The target is a ParB/Sulfiredoxin domain-containing protein from Planctomycetia: MPALKKRTKAKRKKDKSSPAKKSKSKKIAKSSCPHCKGGAQTYRYLKGMYKFDVDLAHETVRDGRDPVELDRDDVDYCLDGCRIHEQHLDHVDTKYPGILAHCWYPLPDGTIAHGHALIDGNHRAARCRRDGIPYYAYLLTEEESRAVTLRSPDIEKILANVRPDTTQASTDES

The binder is a nanobody that starts as: EVQLVESGGGVVQPGGSLRLSCVASRISAYLGSVAWYRQTPGNQRDWLATISFFSITEYADSVKGRFTVSRDNAKNTVYLQMNSLRPEDTALYYCRDRGTGYWGQGTLVTVSS

Structure prediction before any mutation:
């Protein structure tokens, strides 16, 4: 059973005490669209239990690695529960892959799931689905995923509570 | 370029089970969407099952209920669990990465009494 997760795309807000030419309300130009503006970005996942440094993730994948193709079913899975703003779909460039990060989170039965989050590229995925073209994403390694994680569940405490196995001398599960 | 490697084939009696594995030949090559096929001599390869990166599955009618495809992305491995095997399941079994189009060399499954 693959890990089930809801994803919330969160753009790290710059300090915007100056307001900002609010870039909402009606159809907007690409140059004034908040989703198209540059800057440091973070991505919140599982109602904020995770927070990822998206800028560092982009730096990490600049090493010439190949992306993984996500097919239509994978894109549907990624976008389930995502809020997609249709007015921004024509702004995104579908040639740029997204980024997948490893994540670990507790399940209701007390076990730890190991899965992946699409931490960048959700609107690009939505456009690719709309236009019937392939979507690609880079896969971070586990170490790279931890390096770009700004906040995560306290997995060590969770594991200590669900693993009372000090009496087992050996184990063969993998 | 990346090759896929199937393993786990062998000889079983009717009603038996086998578990096939599919891995990439290089550690750094990650499997995307993977499909399983089988082939008998002189015939085209028949599609059996597909599993996406997030484990969304699809099966050919001929194997539904008997075969299960699964994956472990931490191990970069895709599996085909085959149960209730029949003599007509005797074939060379292949996996294919649908994104790259690469095939494996196949693993032989023989079901005989």
């Amino acid at each position: 059973m693959p890990a089930l997760k809801k994803r919330t795309k969160a753009k790290r807000k710059k300090d915007k005490s100056s307001p900002a030419k609010k870039s909402k309300s009606k159809k907007i130009a690409k140059s004034s669209c908040p989703h198209c503006k540059g800057g440091a970005q973070t991505y919140r996942y599982l109602k904020g239990m995770y927070k990822f440094d998206v800028d560092l993730a982009h730096e990490t994948v600049r090493d010439g690695r190949d992306p993984v193709e996500l097919d239509r079913d994978d894109v549907d899975y990624c976008l389930d529960g995502c809020r997609i703003h249709e007015q921004h779909l024509d702004h995104v460039d579908t040639k740029y892959p997204g980024i997948l990060a490893h994540c670990w989170y507790p399940l209701p039965d007390g076990t730890i799931a190991h899965g992946h989050a699409l931490i960048d590229g959700n609107h690009r995925a939505a456009r690719c689905r709309r236009d019937g073209i392939p979507y690609y994403a880079y896969l971070l390694t586990e170490e790279e995923s931890r390096a770009v994680t700004l906040r995560s569940p306290d997995i060590e405490k969770i594991l200590a509570n669900v693993r009372p196995d000090t009496t087992q001398a050996s184990t063969d599960e993998s | 370029e990346v090759q896929l490697v199937e393993s786990g084939g062998g000889v079983v009696q009717p009603g038996g089970s086998l578990r096939l594995s599919c891995v990439a030949s290089r550690i750094s090559a990650y499997l995307g969407s993977v499909a399983w096929y089988r082939q008998t001599p002189g015939n085209q390869r028949d599609w059996l099952a597909t599993i996406s990166f997030f484990s969304i599955t699809e099966y050919a009618d001929s194997v539904k209920g008997r075969f299960t495809v699964s994956r472990d992305n931490a191990k970069n491995t895709v599996y085909l669990q085959m149960n209730s095997l029949r003599p007509e399941d005797t074939a060379l079994y292949y996996c294919r990465d649908r994104g790259t189009g690469y095939w494996g060399q196949g693993t032989l499954v023989t079901v005989s009494s």

The site spans a target loop (G64 to D66, V68 to D71), helical residues D73, D74, Y77, C78 and E142, and strand residues L100, H102, H116 and L139, mixing acidic and hydrophobic surfaces. Numbering is sequential along each chain and follows no antibody scheme. Structures and outcomes alike are computed, not measured, so read every effect on binding as a prediction.

Each mutant is compared with the reference, the best design so far. At first this is the starting nanobody, which cannot be placed reliably on the target.

What does G32V + G99M do, adding side chains in the binder's CDR1 and CDR3 loops? It ranks worse and is dropped. Neither design has a dependable pose, so contacts cannot say why.

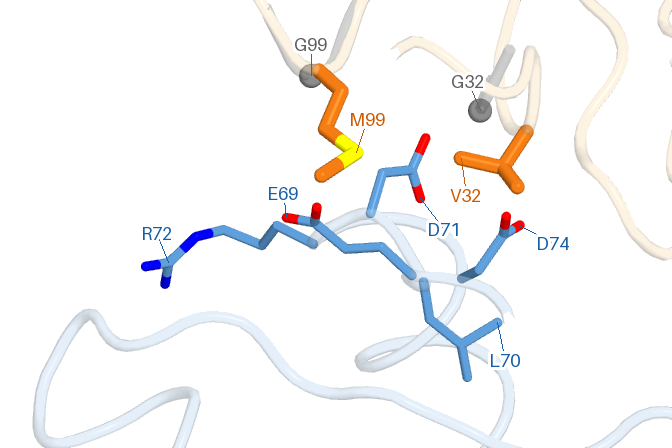
G32V + G99M near target E69 to R72 and D74, with the old binder laid onto the new pose (old side chains gray, new orange, target blue). Each close-up shows one of several predicted models, with close polar atoms joined by dashes; the discussion ignores those that don't recur across predictions.

How does a positive charge in CDR2, I56R, fare? The ranking hardly moves, and the reference stays. Despite the acidic site, the binder's placement remains uncertain.

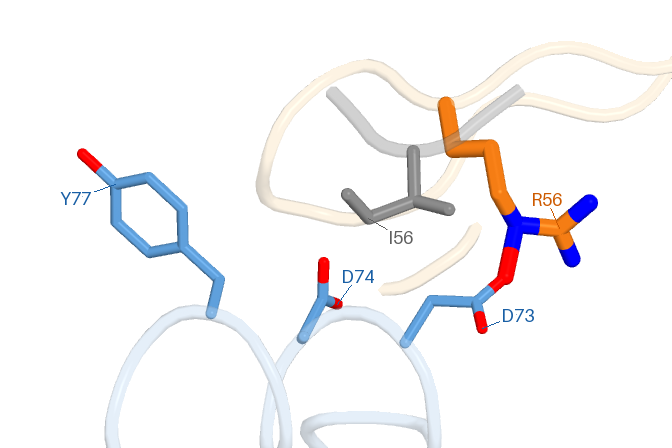
I56R beside target D73, D74 and Y77.

What about a ring at the same position, I56F? It is expected to help and becomes the reference. A credible pose appears, with F56 resting against the target's helical D73 and Y77. Since neither isoleucine nor arginine achieves this, the surface probably suits a flat aromatic side chain.

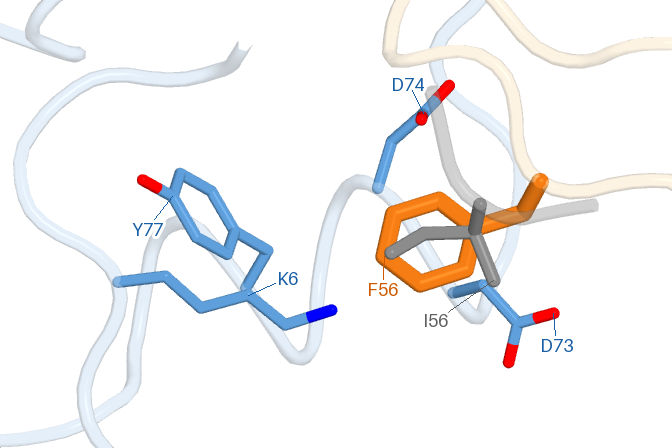
I56F beside target K6, D73, D74 and Y77.

What follows from S28N + Y30H + F53L, across CDR1 and CDR2? This mutant ranks far better, and all three changes are kept. N28 grazes target R65, where serine had no steady partner, and H30 lies against target L139 as tyrosine did. L53 keeps the backbone hydrogen bond to target D74 but gives up phenylalanine's packing against target L70, L100, H116 and L139.

Meanwhile the binder's framework joins in: N73 hydrogen-bonds to target H116, and A74 meets target E142. A smaller residue at 53 may let the framework approach, though no single change can take the credit.

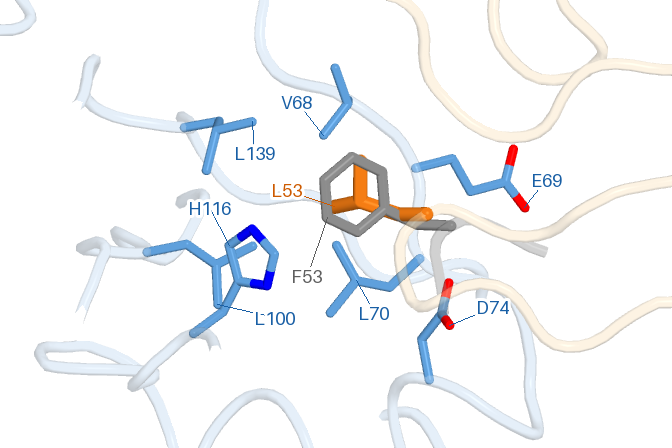
F53L among target L70, D74, L100, H116 and L139.

Do the conservative changes S52T + R98K matter? They are predicted to stabilize the complex and are carried forward. In CDR2, T52 packs against target D71 and hydrogen-bonds to target D74, as serine did. In CDR3, K98 preserves arginine's salt bridge to target D71. These unchanged contacts leave the gain unexplained.

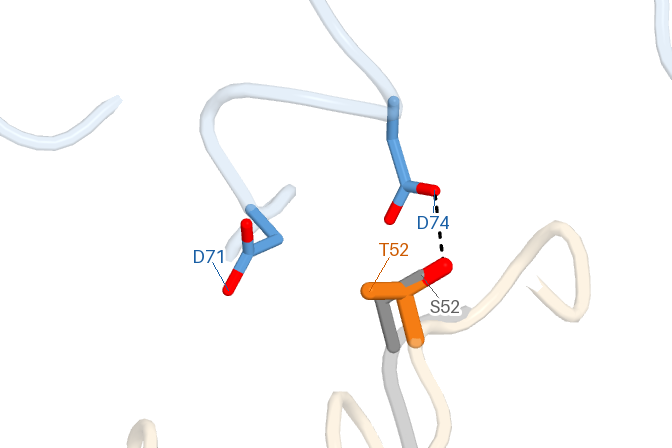
S52T beside target D71 and D74.

What happens with F54L + G99Q? The result is about level, so the reference stands. L54 retains the backbone bond to target D74 and packing with target D74, Y77 and H116, but loses the ring's reach to target C78 and L100. Q99 hydrogen-bonds to the backbone of target E69, which glycine only brushed. The pose shifts, bringing binder L53, F56 and N73 against target V68, D74 and L139, respectively. Gains may offset losses.

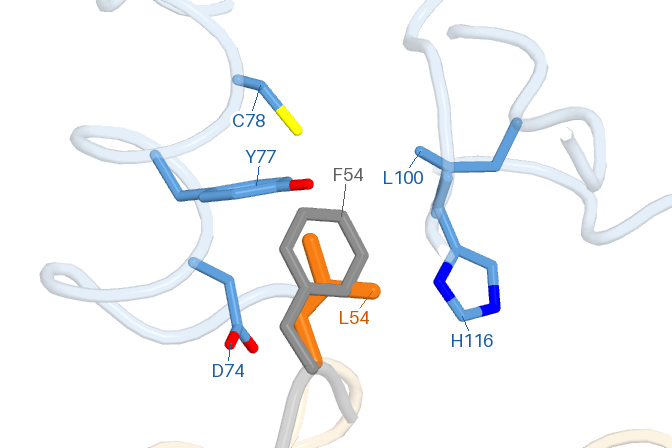
F54L among target D74, Y77, C78, L100 and H116.

And S55A, which removes a CDR2 hydroxyl? It ranks about the same and is not kept. Serine has no steady target partner and alanine only skims target L4, suggesting that this side chain contributes little.

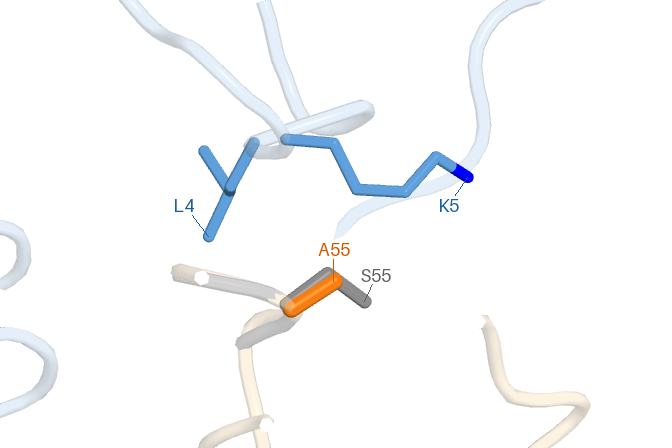
S55A near target L4 and K5, with the old binder laid onto the new pose.

Where does F54L + S55G land? It roughly ties with the reference, which stays. Leucine again loses target C78 and L100, while G55 lightly touches target P2 and D74. Binder L53 and N73 again pick up target V68 and L139, perhaps compensating for the missing ring.

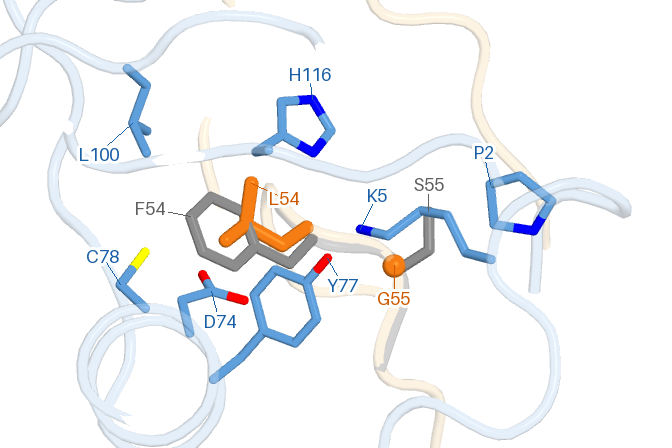
F54L + S55G near target P2, D74, Y77, C78, L100 and H116, with the old binder laid onto the new pose.

What if that ring becomes an acid, F54D? The mutant is far less likely to bind, by the model, and is discarded. Phenylalanine's broad packing across the target's helix and strands gives way to no reliable pose. Leucine seems tolerable here, so the likely problem is burying a negative charge in a hydrophobic patch beside target D74.

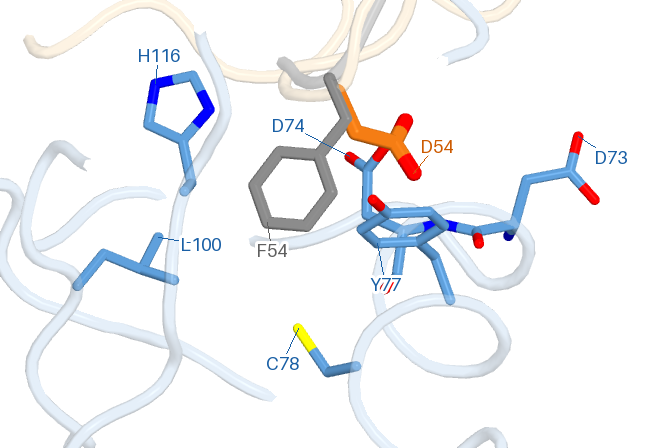
F54D laid onto the earlier design's pose, among target D73, D74, Y77, C78, L100 and H116.

How does a larger CDR1 side chain, A29Y, compare? It ranks better and becomes the reference. Alanine and tyrosine both merely graze target D66, so the contacts offer no clear reason.

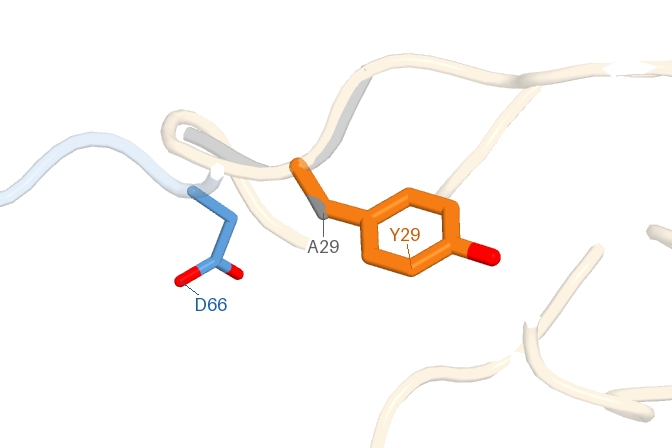
A29Y beside target D66.

What does H30R do next door? It is expected to hurt, and histidine stays. H30 lies against target V68 and L139, whereas arginine keeps only V68. The pose shifts, and binder N73 loses its hydrogen bond to target H116. A compact ring may fit this hydrophobic spot better than a long, charged chain.

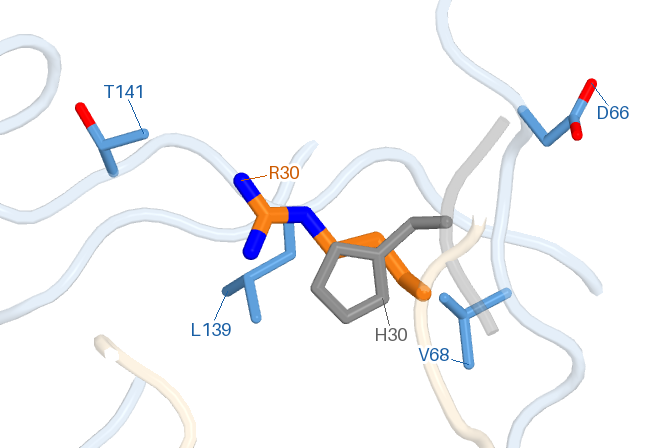
H30R near target D66, V68, L139 and T141.

What is the effect of S33E, also in CDR1? It is predicted to destabilize the complex greatly and is dropped. Serine sits just within reach of target D71 and D74, and with glutamate no trustworthy pose remains. Repulsion between acids is a plausible cause, as is crowding.

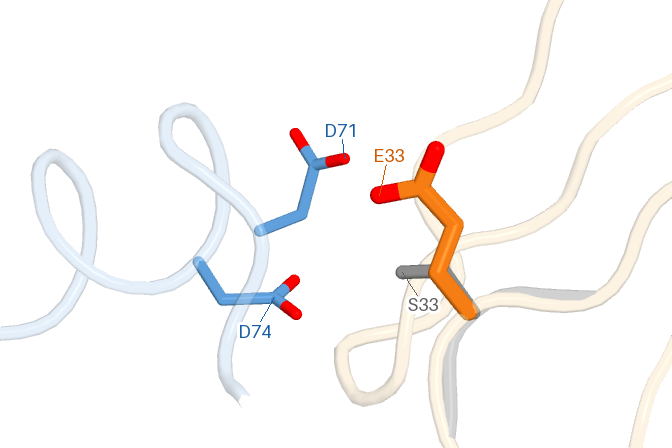
S33E laid onto the earlier design's pose, beside target D71 and D74.

What if H30Y + T52S restores two starting residues? The mutant is expected to be a weaker binder, so the reference holds. Y30 only brushes target V68 and L139, where histidine packs. S52 keeps the hydrogen bond to target D74 but lacks threonine's packing on target D71. Although binder N73 gains packing with target H116, looser contact at either changed position could explain the decline.

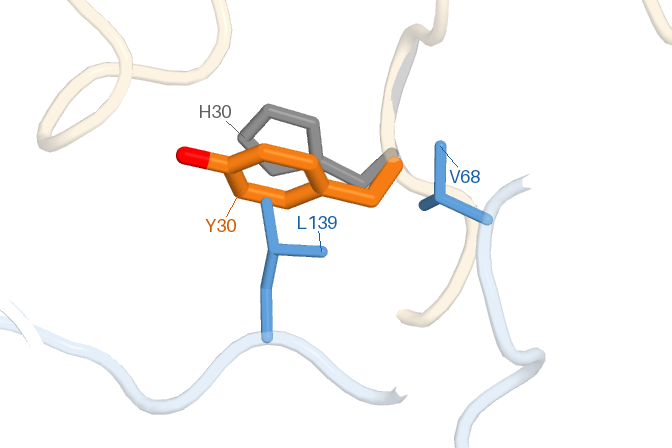
H30Y beside target V68 and L139.

How does L53Y fare in CDR2? It ranks far worse, and leucine stays. Tyrosine keeps the backbone bond to target D74 and adds packing against target L70 and L139, while binder S33 gains a hydrogen bond to target D71. Yet framework N73 loses its bond to target H116, and A74 leaves target E142. Those links were also absent with phenylalanine at 53, suggesting that a ring here gains local contact at the framework's expense.

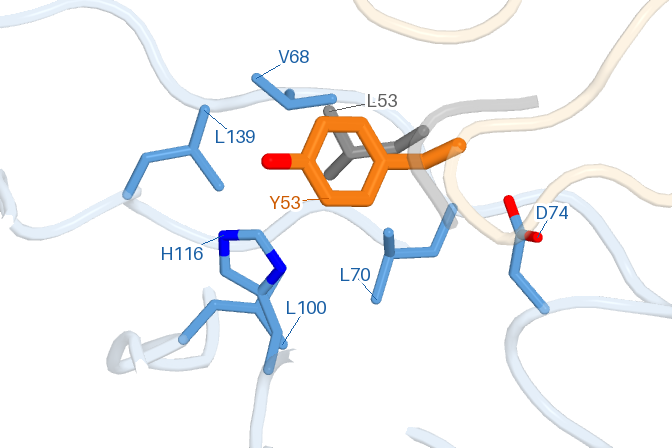
L53Y among target V68, L70, D74, L100, H116 and L139.

What comes of N28D + L31G in CDR1? The pair is expected to hurt badly and is rejected. In the reference, N28 packs against target R65 and shares a backbone-to-backbone hydrogen bond with target D66. D28 has no steady partner, while G31, like leucine, just grazes target V68. The pose shifts, breaking binder R26's salt bridge to target D66 and binder N73's bond to target H116. Target D66 may repel the new acid, or glycine may loosen the loop.

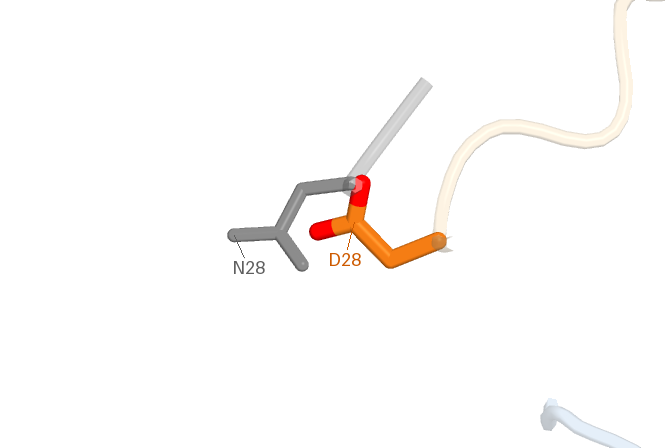
N28D, with the old binder laid onto the new pose and no target residue close enough to draw.

What about G32Y + F54L + G99L, one change in each CDR? This mutant is expected to be a much weaker binder and is set aside. The reference's glycines sit lightly against target V68 and E69, and F54 is well packed, but the mutant cannot be placed with confidence. Because F54L appears in mutants that rank level, suspicion falls on replacing the glycines, especially G32, though neither change is tested alone.

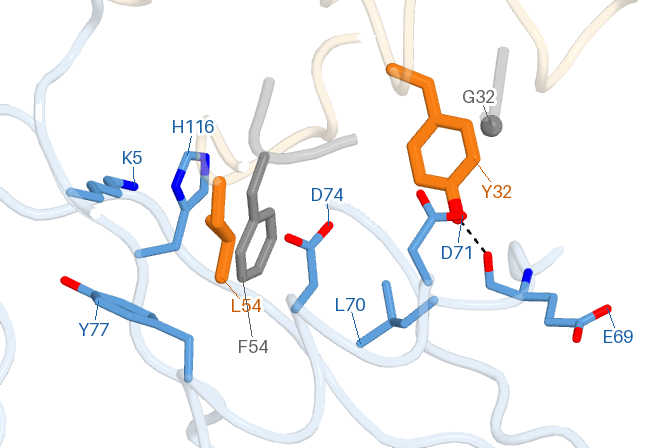
F54L + G32Y near target E69, L70, D71, D74, Y77 and H116.

The best design carries S28N + A29Y + Y30H + S52T + F53L + I56F + R98K, ranks far better than the start and has a confidently predicted interface: EVQLVESGGGVVQPGGSLRLSCVASRINYHLGSVAWYRQTPGNQRDWLATITLFSFTEYADSVKGRFTVSRDNAKNTVYLQMNSLRPEDTALYYCRDKGTGYWGQGTLVTVSS

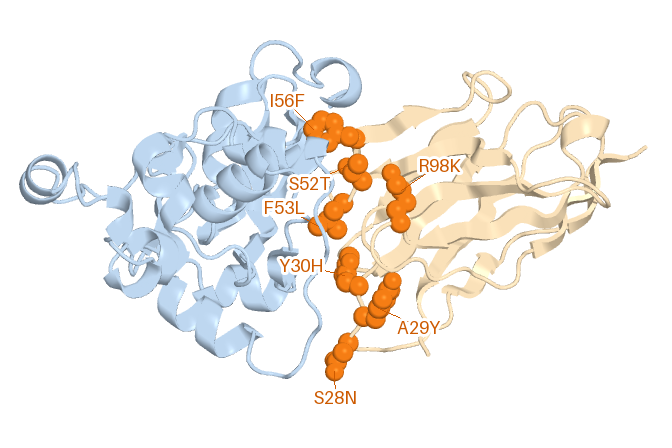
The final complex, with the target pale blue, the binder pale orange and side chains that differ from the start as orange spheres.

The predictions favor a binder centered on CDR2, where T52 and the backbones of L53 and F54 hydrogen-bond to target D74. Position 54 needs a hydrophobic side chain, with phenylalanine reaching furthest, and an aromatic ring at 56 suits target D73 and Y77. Leucine at 53 appears to leave room for framework N73 and A74 to meet target H116 and E142. Around this core, binder R26 and K98 pair their positive charges with target D66 and D71, neutral N28 holds the target loop, and H30 covers target V68 and L139. Tyrosine is favored at binder position 29, for reasons that remain unclear.

In the binder, the predictions argue against acids at 33 and 54, tyrosine at 53 and arginine at 30. With less certainty, since these come bundled with other changes, they also discourage an acid at 28, phenylalanine at 53 and bulk at 32.